# Side-chain changes in a minibinder for a plant glutaredoxin

The target was a glutaredoxin from Mesangiospermae.

Target sequence: MGSMQSSQKSKEEMETAMNKAKEIAASSPVFVFSKTYCGYCNRVKDLLKQLGAAHKVIELDTESDGGEIQAALAEWTGQRTVPNVFIGGKHIGGCDSVLEKHRTGQLVPLLNDAGAIPLST

Starting minibinder: QSELERRVRRLWRNDEAFFRMFEIAERKGKSADEAAEEEGEEHAAAAGSEEEARVVREIFEEKKRRYLERQ

Computed backbone of the complex, before any changes:
């Protein structure tokens, strides 16, 4: 009884964190899973600001369940590291992936398609 | 110091965020040494070159030393 409940609780915890990570990733045109001390996270945030892209951030190091969310992201996306970036609900990758897409002219169209760049009036 | 090292260090400049990371790790039973090594390796893995990865590891060691000096 307790052994089954312990195994079931661990499975529920991962499922909860996985569902939370997926909801967060889809909750904004751009979402950045981040840590406050992370220089590569700052690099991505700075680029998004320079491009005028609306984005939201969760700082995993300040969340009580940040470690669980990070583990769920690793299982879901194959990426354990931060920044972990989603555009239009799709996994883009980390800092080097975002910078590569920008360098090759792919990032701005992705941001536009996701509705992250507000229309000027 | 090289231009690469200067740029990397600017990105990782927030001492207060590092000190919070060490405080949280210690409340969870990890030493500052363990936290610096584990988080340093995680973030060095995201570096664009081995030279950059080495600088990131050095930064985590420096932040750890500053944290411990403040106790």
């Amino acid at each position: 009884m307790g052994s089954m409940q312990s195994s079931q609780k661990s499975k529920e915890e991962m499922e909860t964190a996985m569902n939370k990570a997926k909801e967060i990733a889809a909750s904004s045109p751009v979402f950045v899973f981040s840590k406050t001390y992370c220089g590569y996270c700052n690099r991505v945030k700075d680029l998004l600001k320079q491009l005028g892209a609306a984005h939201k951030v969760i700082e995993l190091d300040t969340e009580s369940d940040g470690g669980e969310i990070q583990a769920a992201l690793a299982e879901w996306t194959g990426q354990r590291t931060v920044p972990n970036v989603f555009i239009g609900g799709k996994h883009i990758g980390g800092c080097d992936s975002v910078l590569e897409k920008h360098r090759t002219g792919q990032l701005v169209p992705l941001l536009n398609d996701a509705g992250a760049i507000p229309l000027s009036t | 110091q090289s231009e690469l090292e200067r740029r990397v260090r600017r990105l990782w400049r927030n001492d207060e965020a590092f000190f919070r990371m060490f405080e949280i790790a210690e409340r969870k039973g990890k030493s500052a040494d363990e936290a610096a090594e584990e988080e340093g390796e995680e973030h060095a893995a995201a570096a664009g070159s081995e030279e950059e990865a080495r600088v990131v590891r050095e930064i985590f060691e420096e932040k750890k030393r500053r944290y411990l000096e403040r106790q």

All structures and binding effects described here were computed, and none was measured.

## 1. F18Y/E39L/E42N/F60M

In the starting design, the first reference, binder Phe18 and Phe60 lay against target Tyr37. Binder Glu39 and Glu42 formed salt bridges with target Lys35 and hydrogen-bonded to Tyr37 and Gln70, respectively.

The mutant underperformed badly in silico and could not be placed reliably on the target. Losing both carboxylates near Lys35 may have contributed, but the four changes could not be separated.

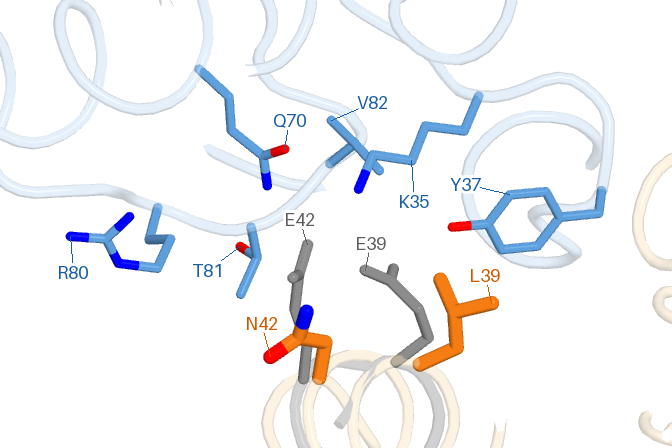
E42N and E39L are overlaid on the reference pose near target Lys35, Tyr37 and Gln70, with old side chains gray, new ones orange and target residues blue. Dashes in these pictures mark polar contacts in a single prediction; the text counts only contacts that most of the models share.

## 2. L11Y/W12L/A46S/E52R

On binder helix 1, Leu11 touched target Gly39 and Arg43 and made a backbone hydrogen bond to Asn42, while Trp12 spanned target Tyr37, Cys38, Gly39 and Tyr40. Binder Ala46 and Glu52 also met Tyr40, the latter with a hydrogen bond.

The calculation strongly disfavored this combination and found no dependable complex. Three neighbors of Tyr40 had changed at once, which plausibly disturbed the fit around that ring.

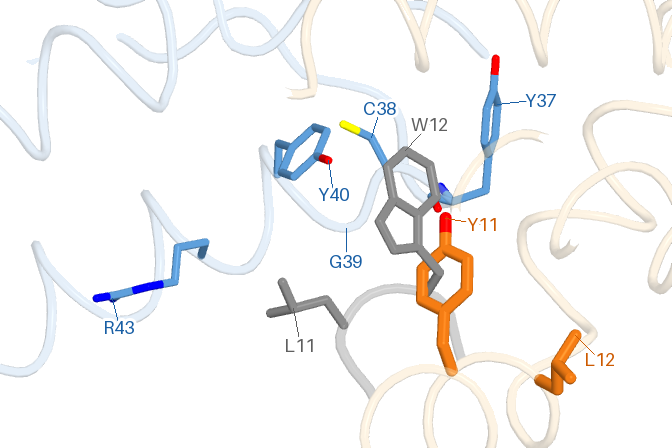
L11Y and W12L are superimposed on the reference pose beside target Tyr37 to Tyr40 and Arg43.

## 3. E52A

Glu52, on binder helix 4, rested against target Tyr40 and hydrogen-bonded to it. Shortening it to alanine was predicted to impair binding severely.

Ala52 only grazed the ring, and binder Ala46 lost its contact there too. New contacts from binder Leu11 to Tyr40 and from Glu39 to Tyr37 did not compensate. Glutamate probably suited this site because it offered both reach and an acceptor for the tyrosine hydroxyl.

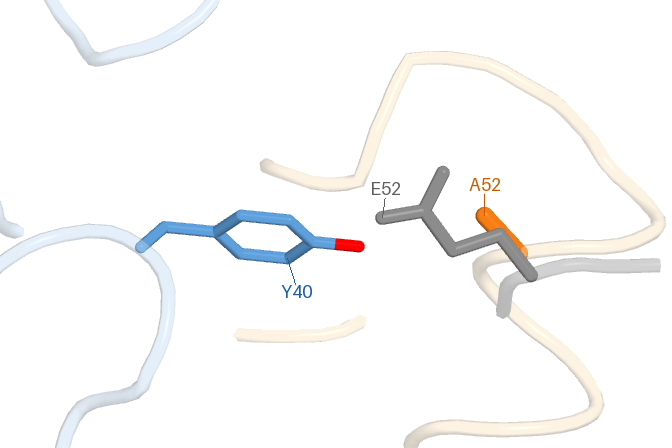
E52A is shown next to target Tyr40.

## 4. F18Y/E39Q/E42L/E52K

Binder Phe18 touched target Tyr37, Glu39 and Glu42 paired with target Lys35, and Glu52 bonded to target Tyr40. Replacing all four was computed to be highly unfavorable.

No trustworthy binding mode emerged. The mutant had exchanged three acids for two neutral residues and a base, probably a poor match for a surface bearing lysine and arginine.

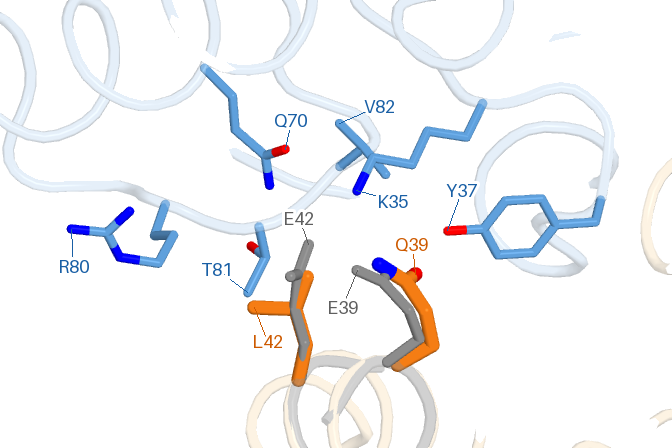
E42L and E39Q are laid onto the reference pose near target Lys35, Tyr37, Gln70 and Arg80.

## 5. A46V

Ala46, on binder helix 3, presented its methyl group to target Tyr40. The valine mutant outperformed the starting design in silico and became the reference.

Val46 kept the same partner. Its two extra carbons probably covered more of the aromatic ring, adding nonpolar contact without introducing a polar group that needed a partner.

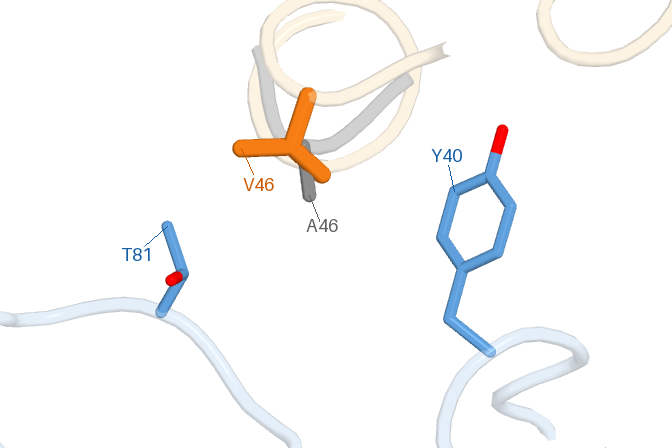
A46V is shown with target Tyr40 and Thr81.

## 6. M21D

Met21, on binder helix 2, was one of several side chains surrounding target Tyr37. The calculation heavily disfavored aspartate here.

This single change left the binder's placement uncertain. A flexible, nonpolar methionine can mold itself to a ring, whereas a short carboxylate would probably lose that contact and be costly to shield from water.

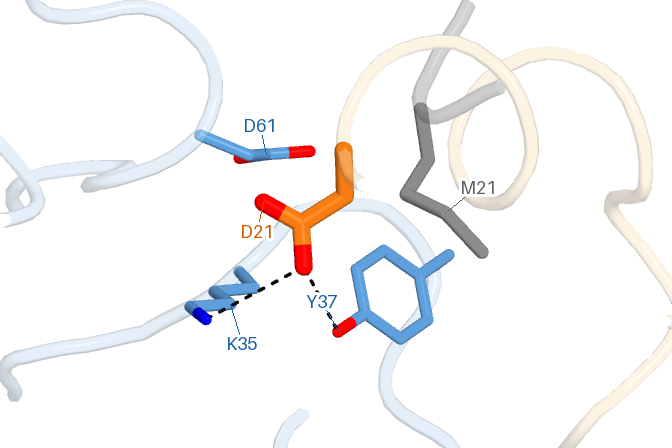
M21D is shown with target Lys35, Tyr37 and Asp61.

## 7. W12M/R20H/H43V/E52M

In the reference, binder Trp12 covered target Tyr37 to Tyr40, and Arg20 hydrogen-bonded to target Thr36. Binder His43 touched Tyr37 and Cys38, and Glu52 held Tyr40.

A large loss of binding was predicted, with no credible docked arrangement. Removal of the Glu52 carboxylate may have mattered again, as may the loss of two rings beside Tyr37.

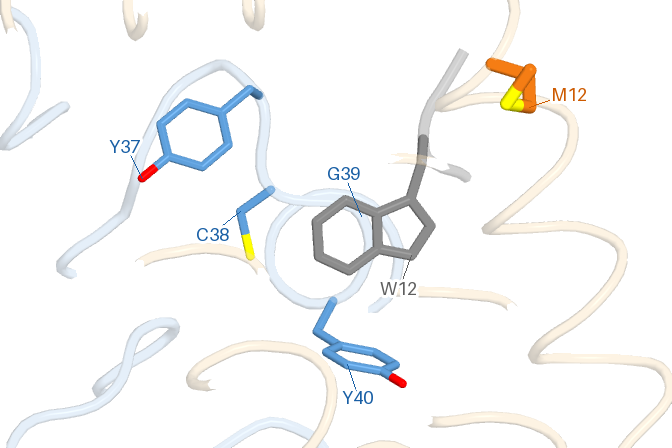
W12M is overlaid on the reference pose against target Tyr37, Cys38, Gly39 and Tyr40.

## 8. W12E/A17L/E42L/V46L

Besides Trp12 on the target's Tyr37 to Tyr40 stretch, these changes involved binder Ala17, against Thr36 and Tyr37, and Val46, against Tyr40. Binder Glu42 now bonded to target Gln70 and paired with Arg80.

The mutant fell far short of the reference in silico, and its orientation remained unresolved. A charge in place of the indole, crowding by leucine or the loss of Glu42's polar contacts could each have been responsible.

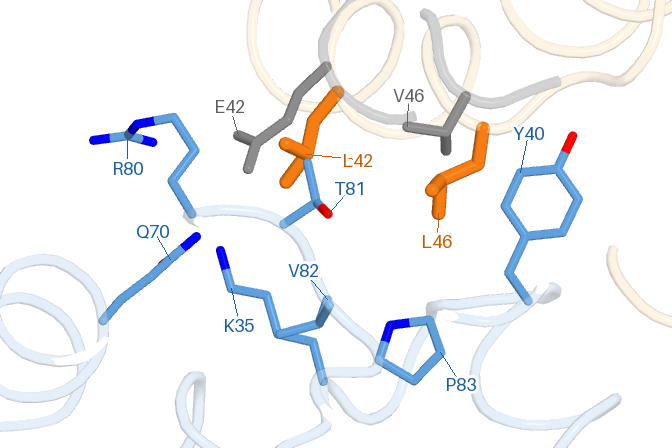
E42L and V46L are superimposed on the reference pose near target Tyr40, Gln70, Arg80 and Thr81.

## 9. I24R/V55I/L68R/E69A

Ile24, on binder helix 2, only brushed target Asp61. Val55, Leu68 and Glu69, on helix 4, had no persistent contact with the target. Together the changes were predicted to improve binding, and all four passed into the new reference.

Arg24 lay along Asp61, formed a salt bridge with it and hydrogen-bonded to its backbone, while binder Arg20 lost its bond to Thr36. The helix 4 positions still made no lasting contact. A long, positive side chain suited the aspartate, although this mutant alone could not assign the gain to it.

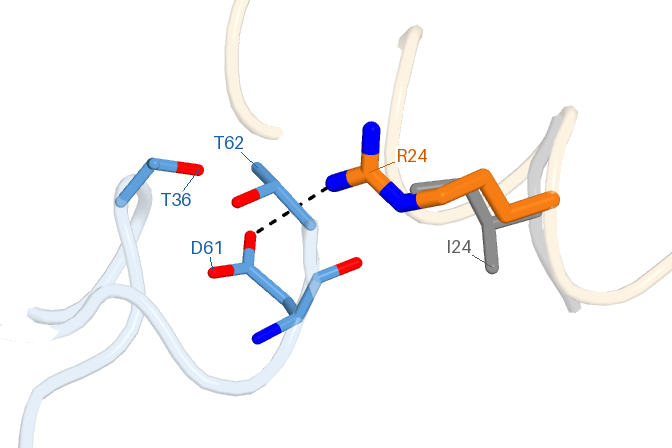
I24R is shown with target Thr36, Asp61 and Thr62.

## 10. L11D/F18Y/E39V/E52F

Binder Leu11 sat by target Gly39, Asn42 and Arg43, and Phe18 by Tyr37. Binder Glu39 bonded to Lys35 and Tyr37, and Glu52 to Tyr40. The set was computed to be very unfavorable.

Asp11 gained a salt bridge with Arg43, Tyr18 bonded to the Tyr37 backbone, and binder Arg13 paired with target Asp46. However, Val39 and Phe52 kept only nonpolar contacts, and binder Arg7 came near the like-charged Arg43. Binder Trp12 and His43 also left Tyr37, and Glu42 lost Gln70. The new polar pairs apparently could not offset these losses.

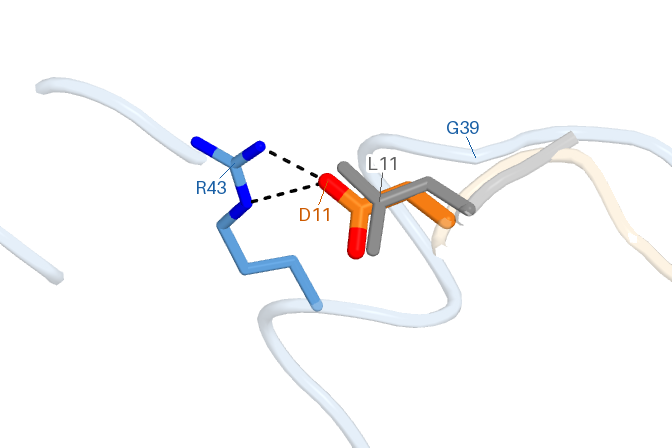
L11D is shown beside target Gly39 and Arg43.

## 11. W12Y

The indole of binder Trp12 extended across target Tyr37, Cys38, Gly39 and Tyr40. Tyrosine in its place underperformed by a wide margin in silico.

Tyr12 retained three of these partners but no longer reached Tyr37. Aromatic character alone seemed insufficient, and the broader double ring was probably needed to bridge both target tyrosines.

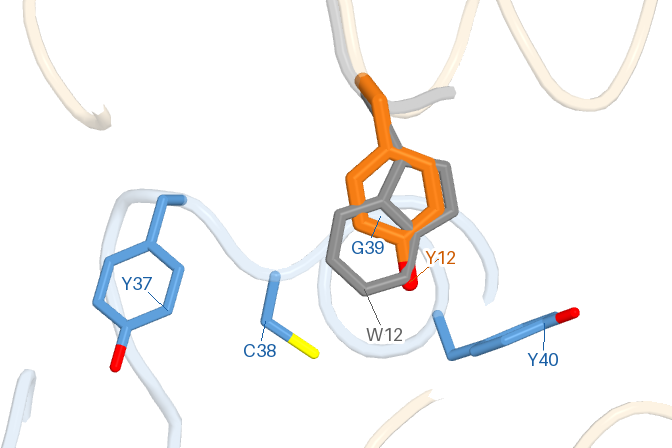
W12Y is shown against target Tyr37, Cys38, Gly39 and Tyr40.

## 12. F18I

Phe18, on binder helix 2, made a ring-to-ring contact with target Tyr37. Isoleucine was predicted to weaken binding greatly.

Ile18 still touched Tyr37, but binder Ala17 lost Thr36, and Leu11 lost its backbone bond to Asn42 while picking up Tyr40. The branched side chain may have seated the target differently from a flat ring, shifting contacts some distance away.

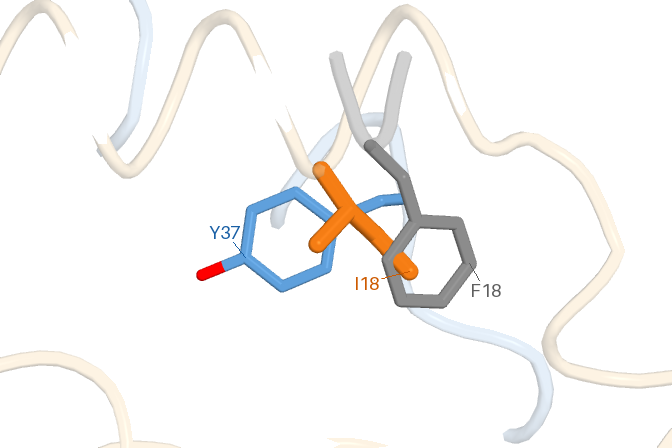
F18I is shown next to target Tyr37.

## 13. R24H

Binder Arg24 engaged both the side chain and the backbone of target Asp61. Histidine was disfavored by the calculation, though less severely than the other setbacks so far.

His24 made no sustained contact with the target. Shorter and mostly uncharged, it probably could neither reach nor pair with the aspartate. This supported the inference that Arg24 had contributed to the gain in mutant 9.

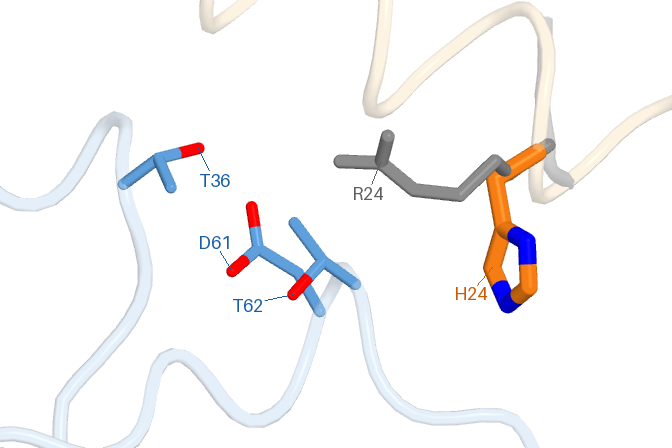
R24H is shown with target Thr36, Asp61 and Thr62.

## 14. F60I

Phe60 reached from binder helix 4 to target Tyr37. Its replacement by isoleucine was computed to be markedly unfavorable.

Ile60 fell out of regular contact with the target, and binder Trp12 and His43 lost Tyr37 as well. The phenyl ring thus appeared both to touch the tyrosine and to help organize the residues around it.

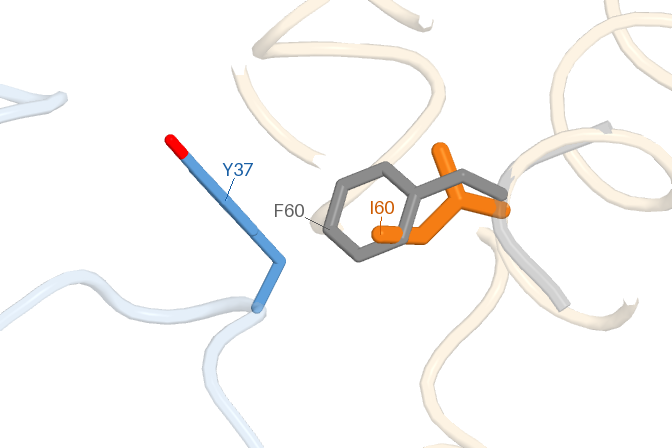
F60I is shown near target Tyr37.

## 15. V46K

In the current reference, binder Val46 contacted target Tyr40 and Thr81. Lysine performed about equally in silico, and valine was retained.

Lys46 kept both contacts, presumably through its hydrocarbon stem. Binder Glu39 lost its salt bridge with Lys35 and Glu42 its bond to Gln70, and the contacts did not explain why this cost so little. Position 46 seemed to benefit from more bulk than alanine without requiring valine's shape.

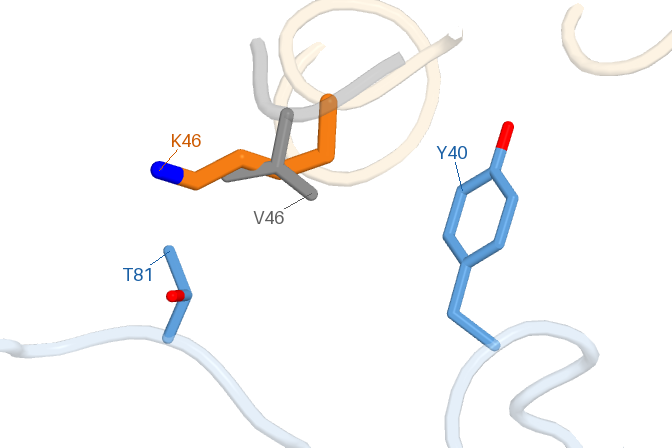
V46K is shown with target Tyr40 and Thr81.

## 16. L11V/H43Q/A47E/F60E

Binder Leu11 adjoined target Gly39, Asn42 and Arg43, and His43 met Tyr37 and Cys38. Ala47, in a binder loop, lightly touched Tyr40, while Phe60 lay against Tyr37.

The calculation strongly disfavored the mutant and yielded no convincing complex. Replacing Phe60 with a charged residue was a plausible cause, given mutant 14, but it was not isolated.

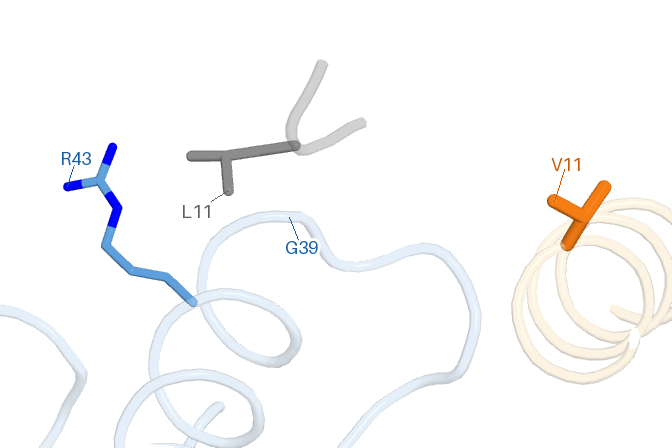
L11V is laid onto the reference pose beside target Gly39 and Arg43.

## 17. F18Y

This change, previously made only in combinations, added a hydroxyl to the binder Phe18 ring beside target Tyr37. On its own it was predicted to impair binding substantially.

Tyr18 stayed against Tyr37 and hydrogen-bonded to its backbone, but binder Trp12 lost contact with that residue, as in mutant 10. Accommodating the hydroxyl may have disturbed the aromatic cluster by more than the new bond repaid.

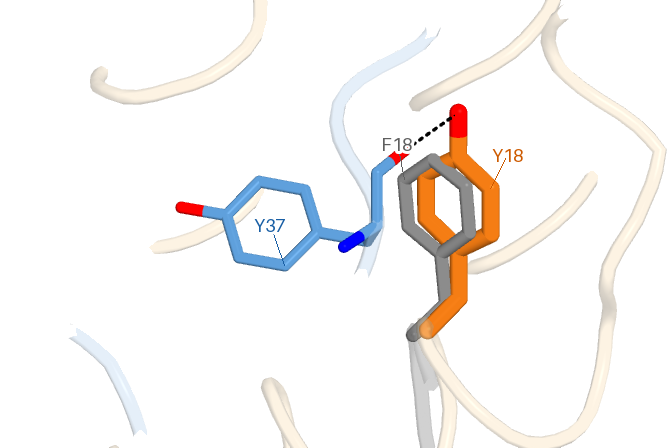
F18Y is shown next to target Tyr37.

## What the predictions favored

The best design overall was mutant 9, carrying A46V together with I24R/V55I/L68R/E69A. It far outperformed the starting design in silico, and its interface was predicted with confidence.

Final minibinder: QSELERRVRRLWRNDEAFFRMFERAERKGKSADEAAEEEGEEHAAVAGSEEEARIVREIFEEKKRRYRARQ

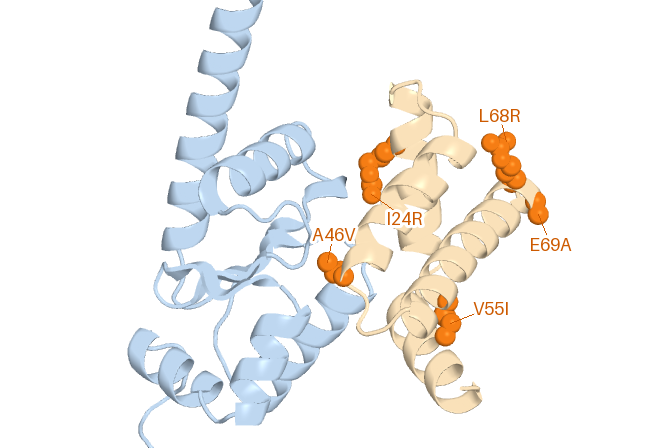
The final complex is shown with the target in pale blue, the binder in pale orange and side chains that differ from the start as orange spheres.

The predictions favored a close, largely nonpolar enclosure of target Tyr37, with phenylalanine at binder positions 18 and 60, methionine at 21 and tryptophan at 12 bridging to Tyr40. At target Tyr40 they favored the hydrogen-bonding Glu52 and a side chain larger than alanine at 46, where valine and lysine served similarly. At target Asp61 they favored the reach and charge of Arg24. Binder Leu11, Ala17, Glu39, Glu42 and His43 completed the interface, but were changed only in combinations, so their individual requirements remained uncertain.

The calculations argued against shrinking the aromatic residues, placing an acid at 21, adding a hydroxyl at 18 or truncating Glu52. A new hydrogen bond or salt bridge was no safeguard when the contacts around Tyr37 were lost in exchange.